Mutating a nanobody against a fungal LEA-2 domain protein

The target is a late embryogenesis abundant protein LEA-2 subgroup domain-containing protein from the fungal family Physalacriaceae. The sequence used here may be a single domain of it.

Target sequence: MLFGSLFLSLVALVSGTQTSSTGEPVVDLSIGPISNITVDISLKSLINNLVDVSFTVTNFIPAELTLDRIVTSAGVNNTVYASLDHNFTQPLVIPFFGHENTGIIQNVALTQGALASLEIVPLKYLDVFNTTMYLRWGTVSGANGIPWNHTVTQSDVSTTYKLALGKEDAP

The site is formed by helical stretches, a strand and neighbouring loops, and it mixes hydrophobic and charged side chains. The binder is a nanobody of 113 residues.

Starting sequence: DVQLQASGGGSVQAGGSLRLSCVASQNIFDDNLLGWYRQVPGSQRERVALIAQEYTYYAGSVEGRFTISRDNAKNSIYLQMNNLKPEDSAVYYCRAGIDRVYWGQGTQVTVSS

Predicted starting complex, target first:
């Protein structure tokens, strides 16, 4: 009868993982910090005040995150220059301690207009204001998981501007 | 790097015309935003006219009186200013670029009553 204590120790290790199901694991943690913003400015952007944007989302949580929707605004010196409300038709799956790029998000509105926004291009950064990420945590390849919203604010996010003011009308 | 040389300023009476020129040291005009700004002492520099391919912009105060054009063969842009008003008196600067912005040294325009 020498096996009982070893078996209980293994069961205790398995049951320790259930603490991750107790609710909001990210109340005190920064999750999916936004990085490497790319803004595509075209000739059409000068007329319609719309740009295409992509960025990287990083997961600092020891669980898979899936991003379903993001509502964000970005700018400089507390002035909003762009705003975005995007639903991911293919939810963005971010591995635990990993990162993923959003891909190109089209038709992002320039709230100050394209001409005014050109003045901040040389700064090569944006601040991210009042960003709400509609996430599911504990997903398995993007399936299931527990929904919750996370709000972030970030400063000095590196931003690359791609300028296509010539013949290329990128869709 | 890129040098912009603005010229064509001067003094003229109200109702007169001037033509500003800006020559670039390199061909940067095909895939770029180009234009004219002006500044009155004590004020911020303001946009006057911009051009990129077929896109043009004019400030409301100059629309219908000013015309921007470019000559890619001469690496030059022009601002034709007609029906000048005393309010048009300023230092006029040409600008090229968005990511890296190049400015000319400016040319004075003075419109007298």
């Amino acid at each position: 009868m020498l096996f009982g204590s070893l078996f209980l120790s293994l069961v205790a290790l398995v049951s320790g993982t259930q603490t991750s199901s107790t609710g909001e694991p990210v109340v005190d943690l920064s999750i999916g910090p936004i990085s490497n913003i790319t803004v595509d400015i075209s000739l059409k952007s000068l007329i319609n005040n719309l740009v295409d944007v992509s960025f990287t989302v990083t997961n600092f949580i020891p669980a898979e995150l899936t991003l379903d929707r993001i509502v964000t605004s970005a700018g400089v010196n507390n002035t909003v220059y762009a705003s975005l409300d995007h639903n991911f038709t293919q939810p963005l799956v971010i591995p635990f301690f990993g990162h993923e790029n959003t891909g190109i998000i089209q038709n992002v509105a320039l709230t100050q207009g394209a001409l005014a926004s050109l003045e901040i291009v040389p700064l090569k950064y944006l601040d991210v204001f009042n960003t709400t990420m509609y996430l599911r945590w504990g997903t398995v390849s993007g399936a299931n998981g527990i929904p919750w919203n996370h709000t972030v604010t970030q400063s000095d996010v590196s931003t690359t501007y791609k300028l296509a003011l010539g013949k290329e009308d990128a869709p | 790097d890129v040098q912009l040389q603005a010229s064509g300023g001067g003094s003229v009476q109200a109702g007169g015309s001037l033509r500003l020129s800006c020559v670039a040291s390199q061909n940067i005009f095909d895939d770029n935003l180009l234009g004219w700004y002006r500044q009155v002492p004590g004020s911020q520099r303001e946009r006057v006219a911009l051009i990129a391919q077929e896109y043009t912009y004019y400030a409301g105060s100059v629309e219908g009186r000013f015309t921007i054009s470019r000559d890619n063969a001469k690496n030059s842009i022009y601002l034709q200013m007609n029906n000048l008003k005393p309010e048009d008196s300023a230092v006029y600067y040409c600008r090229a670029g968005i990511d890296r912005v190049y400015w000319g040294q400016g040319t004075q325009v003075t419109v007298s009553s």

Residues are numbered sequentially along each chain, not by an antibody scheme, and every mutation is in the binder. All structures and binding effects described here are computed by a model, and none is measured at the bench. Each trial is compared with the running best, initially the starting design.

What does p.Leu50Ile do in the binding loop CDR2?

Prediction: Computed binding is essentially unchanged, and the starting design stays. Both side chains rest against target Leu115, so the two similarly sized aliphatic residues seem to do the same job.

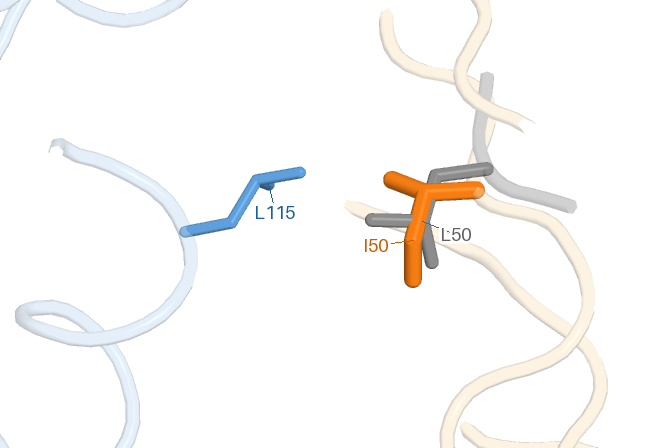
The p.Leu50Ile mutation beside target Leu115, with the old side chain gray, the new one orange and the target blue. Throughout, dashed lines are the polar contacts of just the one model drawn; the text goes by what most predictions agree on, which may be fewer bonds.

How does p.Val101Ala, in CDR3, fare?

Prediction: Computed binding goes down sharply. The valine only grazes target Pro122, yet with alanine the model cannot place the binder reliably. So light a contact does not explain so large a loss.

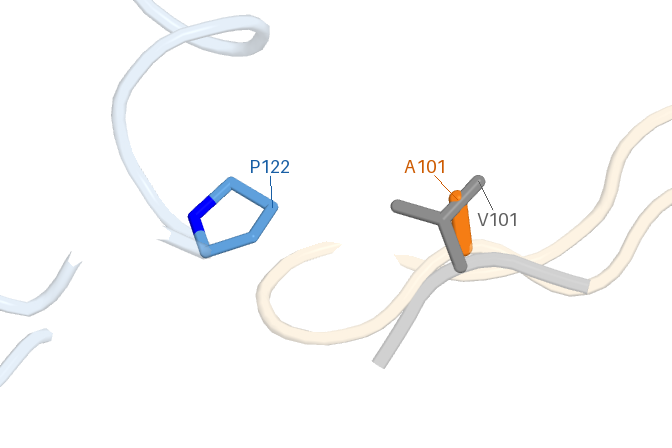
The p.Val101Ala variant overlaid on the earlier pose, near target Pro122.

What follows from p.Tyr55Leu in CDR2?

Prediction: Predicted binding is reduced. The tyrosine lies against target Leu43, Leu46 and Ile47, while the variant has no dependable docking. Leucine is hydrophobic like this patch, but may lack the necessary reach.

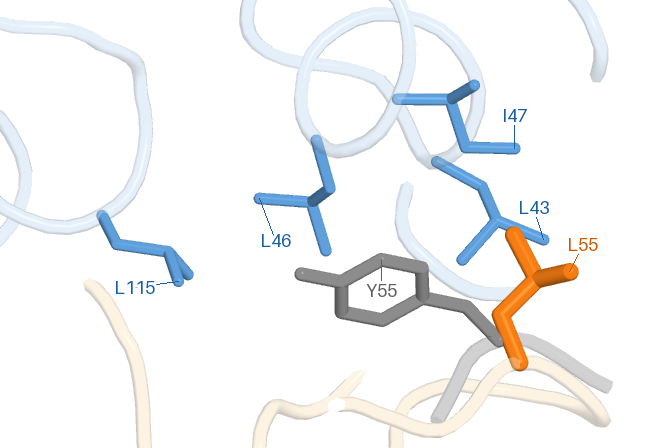
The p.Tyr55Leu variant on the earlier pose, with target Leu43, Leu46, Ile47 and Leu115.

What is the effect of p.Asp99Asn in CDR3?

Prediction: Computed binding goes down. The aspartate forms a salt bridge with target Lys124, and with asparagine the binder's placement is uncertain. Since the two residues are similar in shape, the lost negative charge is the likely cause.

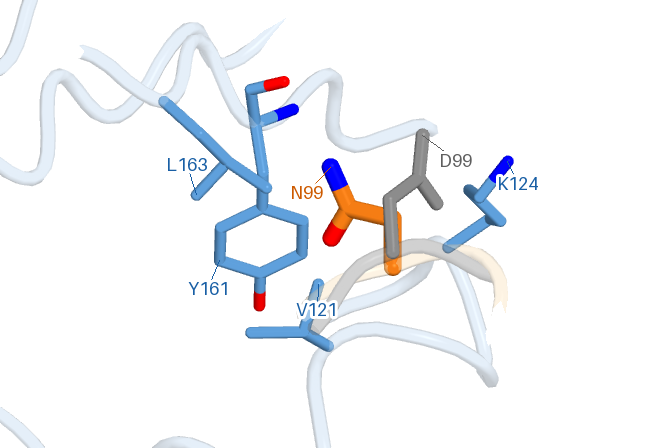
The p.Asp99Asn variant on the earlier pose, with target Val121, Lys124, Tyr161 and Leu163.

What about p.Arg95Trp, at the base of CDR3?

Prediction: This mutation reduces predicted binding. The arginine just brushes target Leu118, and the variant yields no trustworthy complex. Either the bulky ring or the missing charge could matter, and the contacts do not settle which.

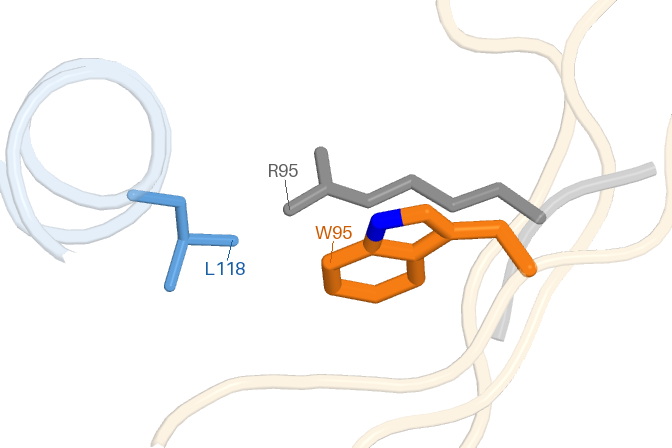
The p.Arg95Trp mutation next to target Leu118.

How does p.Tyr55Arg, in CDR2, compare?

Prediction: Computed binding goes up, and this variant becomes the running best. Arginine gives up the tyrosine's contact with target Leu43, keeps those with Leu46 and Ile47, and adds a hydrogen bond to the Leu46 backbone. Its long carbon stem may suit the hydrophobic patch while leaving the charged tip access to water.

Elsewhere, binder Asp31 now meets target Leu165, and binder Leu33 meets target Leu118 and Glu119. Binder Arg47, Gln53 and Ile98 lose contact with target Leu115, Gly166 and Leu165, respectively, so the gain may partly reflect a wider resettling.

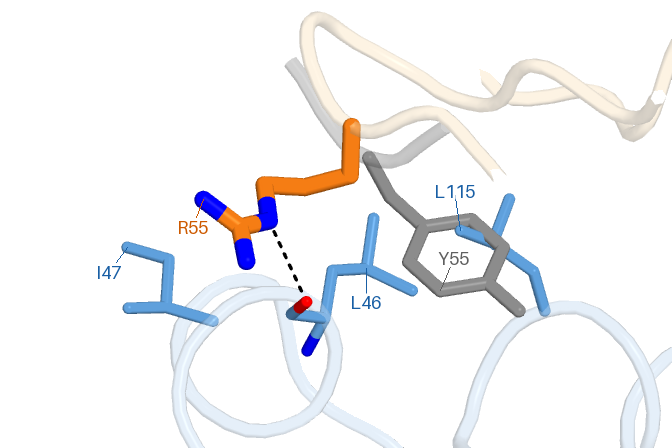
The p.Tyr55Arg mutation with target Leu46, Ile47 and Leu115, the old binder overlaid on the new pose.

What does p.Tyr57Lys do, further along CDR2?

Prediction: Predicted binding is improved, and Lys57 joins Arg55 in the running best. Where tyrosine touches target Leu115, lysine touches both Leu115 and Ala116, perhaps because a flexible chain follows the helix surface more closely. Packing against target Glu119 passes from binder Arg47 to binder Leu50. Binder Arg55 loses its backbone hydrogen bond, which suggests that bond is dispensable.

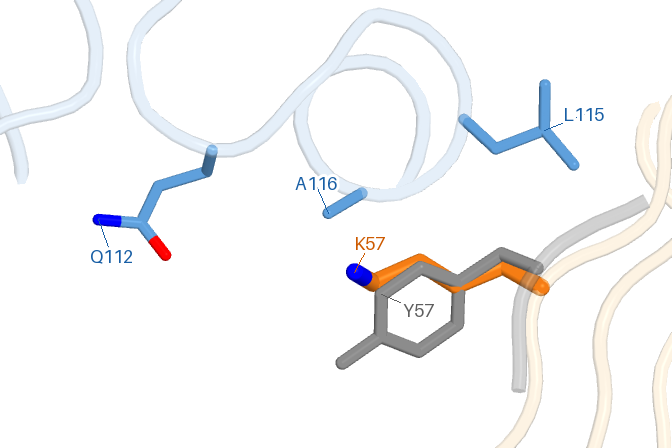
The p.Tyr57Lys mutation among target Gln112, Leu115 and Ala116.

What happens with p.Gln53Lys in the same loop?

Prediction: Computed binding holds about level, so the mutation is not kept. Both residues contact target Leu43 and Leu46 and donate a hydrogen bond to the backbone of target Leu165. Binder Leu33 also picks up target Leu115, without evident benefit.

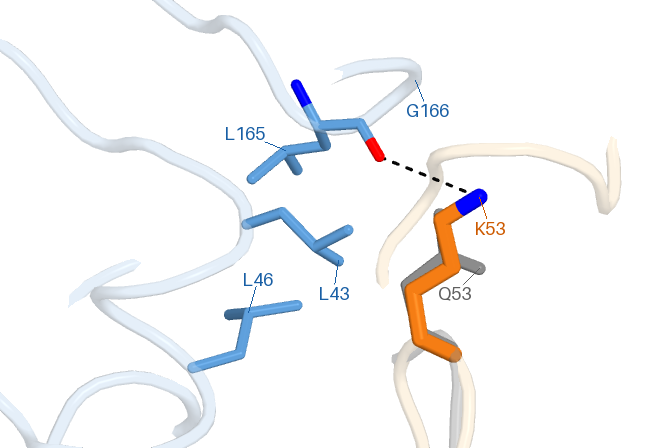
The p.Gln53Lys mutation with target Leu43, Leu46, Leu165 and Gly166.

How does the design respond to p.Arg55Pro?

Prediction: Predicted binding is greatly reduced. In the running best, the arginine spans target Leu46, Ile47 and Leu115, but proline reaches only Leu46. Binder Gln53 also parts from target Leu46. Proline is probably too short, and its ring may distort the loop.

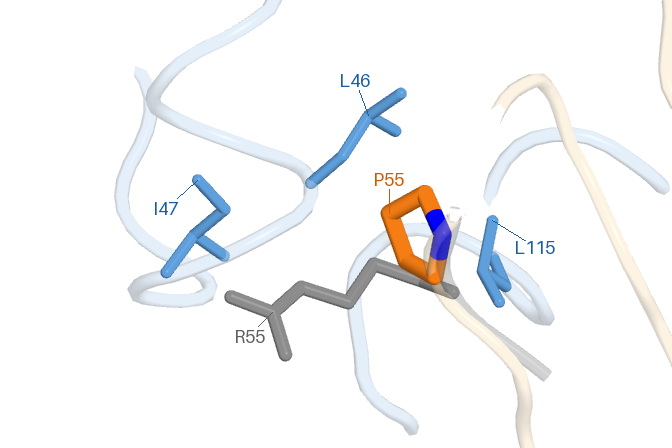
The p.Arg55Pro mutation facing target Leu46, Ile47 and Leu115.

What comes of p.Lys57Pro?

Prediction: Computed binding goes down steeply. The lysine lies along target Leu115 and Ala116, whereas the variant finds no convincing position. Proline removes the long side chain and restricts the backbone, and either change could be responsible.

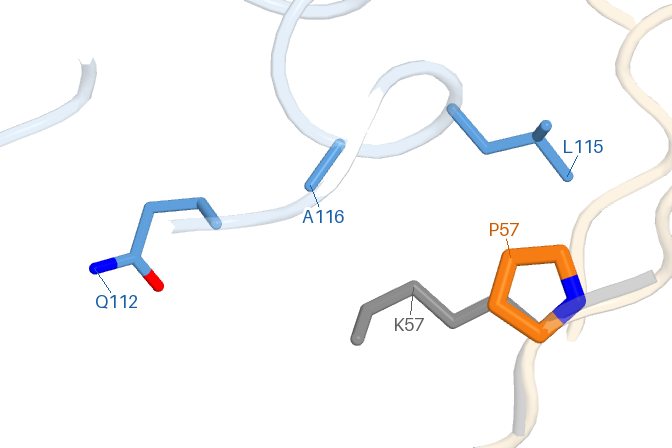
The p.Lys57Pro variant on the earlier pose, with target Gln112, Leu115 and Ala116.

Where does p.Arg55Leu lead?

Prediction: There is a large reduction in predicted binding. Leucine retains target Leu46 and Ile47 but misses Leu115, and binder Gln53 again loses target Leu46. Together with the earlier leucine trial at this position, this suggests that hydrophobicity cannot replace length.

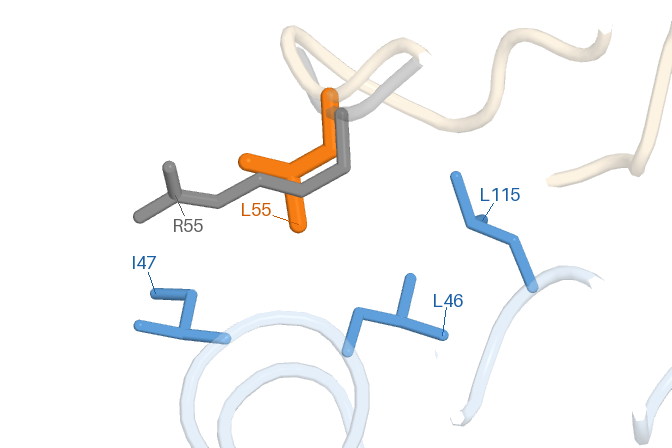
The p.Arg55Leu mutation beside target Leu46, Ile47 and Leu115.

What does p.Ile98Leu do in CDR3?

Prediction: Computed binding goes far down. Isoleucine nestles among target Leu118, Val121 and Leu163, and leucine loses Val121. These isomers differ only in where they branch, so this hydrophobic patch appears sensitive to shape.

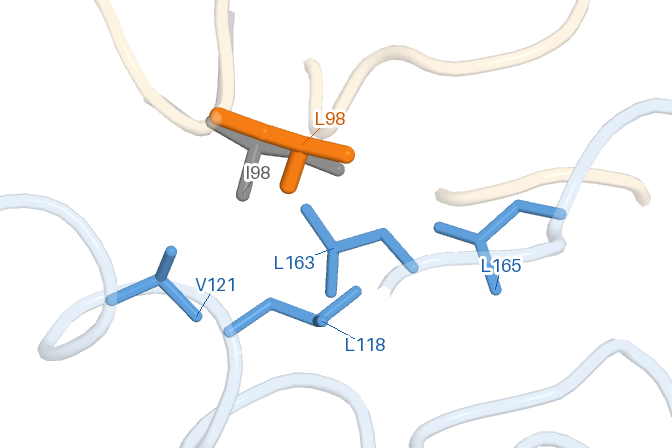
The p.Ile98Leu mutation among target Leu118, Val121, Leu163 and Leu165.

How does p.Lys57Arg fare in CDR2?

Prediction: Predicted binding is about the same, and lysine stays. Arginine trades the contacts with target Leu115 and Ala116 for a hydrogen bond to the backbone of target Gln112, apparently an even exchange.

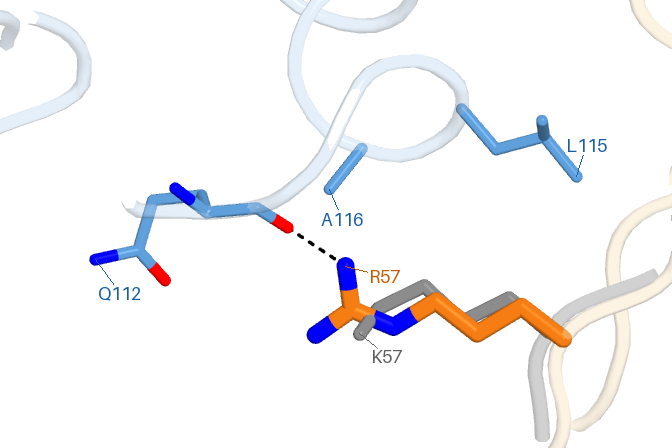
The p.Lys57Arg mutation near target Gln112, Leu115 and Ala116.

What is the effect of p.Leu33Arg in CDR1?

Prediction: It strongly reduces predicted binding. The leucine sits against target Leu118 and Glu119, and with arginine the model settles on no reliable arrangement. Although arginine could in principle pair with the glutamate, a long charged residue may not fit this packed spot.

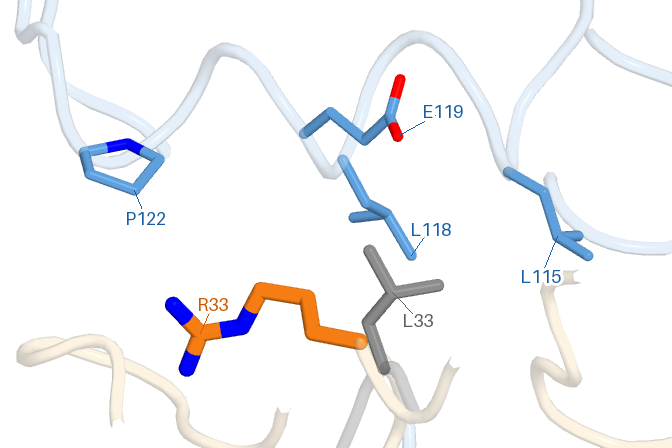
The p.Leu33Arg variant on the earlier pose, with target Leu115, Leu118, Glu119 and Pro122.

What happens with p.Leu50Phe in CDR2?

Prediction: Computed binding goes down markedly. The leucine fits against target Leu115 and Glu119, while the variant's docking is unresolved. Given that isoleucine is tolerated in the starting design, the aromatic ring is probably too bulky.

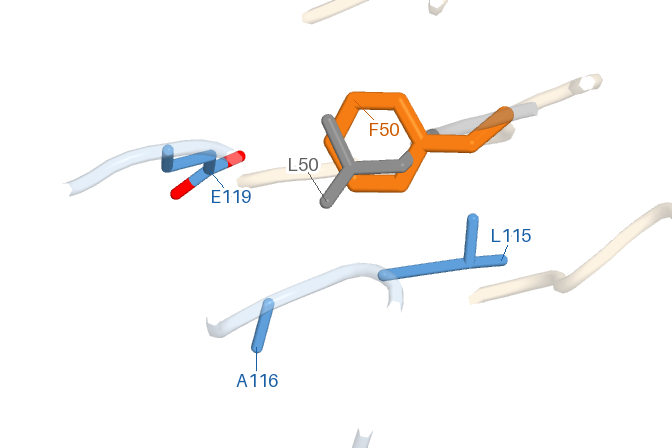
The p.Leu50Phe mutation beside target Leu115, Ala116 and Glu119.

What follows from p.Arg55Lys?

Prediction: Computed binding scarcely moves, and arginine is retained. Lysine keeps target Leu115 while letting go of Leu46 and Ile47, the reverse of leucine. Reaching Leu115, carrying a positive charge, or both may therefore count for more than covering those two residues.

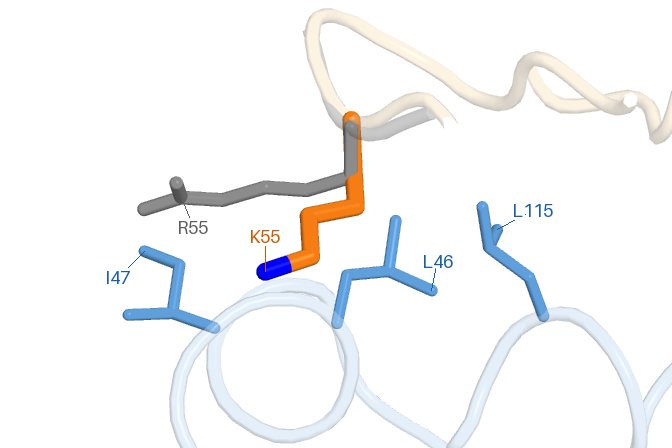
The p.Arg55Lys mutation with target Leu46, Ile47 and Leu115.

How does p.Leu50Lys compare?

Prediction: Predicted binding is much reduced. In place of the leucine's contacts with target Leu115 and Glu119, the model offers no credible interface. Burying a charge here may cost more than the nearby glutamate can repay.

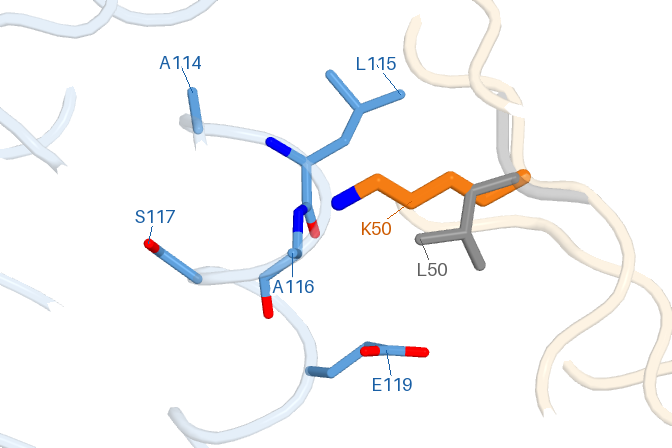
The p.Leu50Lys variant on the earlier pose, with target Ala114, Leu115, Ala116, Ser117 and Glu119.

The overall best design carries p.Tyr55Arg and p.Tyr57Lys. Its predicted binding is greatly improved over the start, though the modelled interface is only moderately certain.

Final sequence: DVQLQASGGGSVQAGGSLRLSCVASQNIFDDNLLGWYRQVPGSQRERVALIAQERTKYAGSVEGRFTISRDNAKNSIYLQMNNLKPEDSAVYYCRAGIDRVYWGQGTQVTVSS

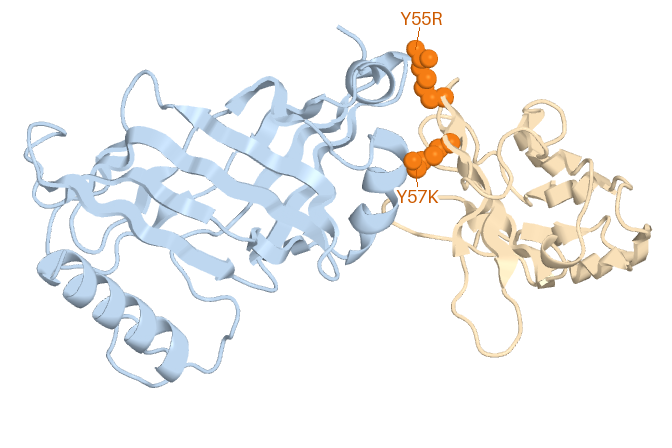
The final complex, with the target pale blue, the binder pale orange and the p.Tyr55Arg and p.Tyr57Lys side chains as orange spheres.

What does this target want from a binder? The predictions favor long, flexible, positively charged side chains at binder positions 55 and 57, near target Leu115, with arginine or lysine serving at either. Neither position forms a salt bridge, so reach may matter as much as charge. They also favor aliphatic residues of particular shapes: binder Leu33 against target Leu118 and Glu119, leucine or probably isoleucine at binder position 50 against target Leu115, and binder Ile98 among target Leu118, Val121 and Leu163.

Around these, the models support keeping binder Asp99 opposite target Lys124 and binder Val101 beside target Pro122. Target Glu119 is met by binder Arg95, by a salt bridge from framework Arg47 and by a hydrogen bond from framework Tyr37, although the last two are untested by mutation. Binder position 53 accepts glutamine or lysine.

In the binder, the predictions disfavor proline at 55 or 57, leucine at 55 or 98, a positive charge at 33 or 50, a bulky ring at 50 or 95, loss of the charge at 99, and trimming 101 to alanine.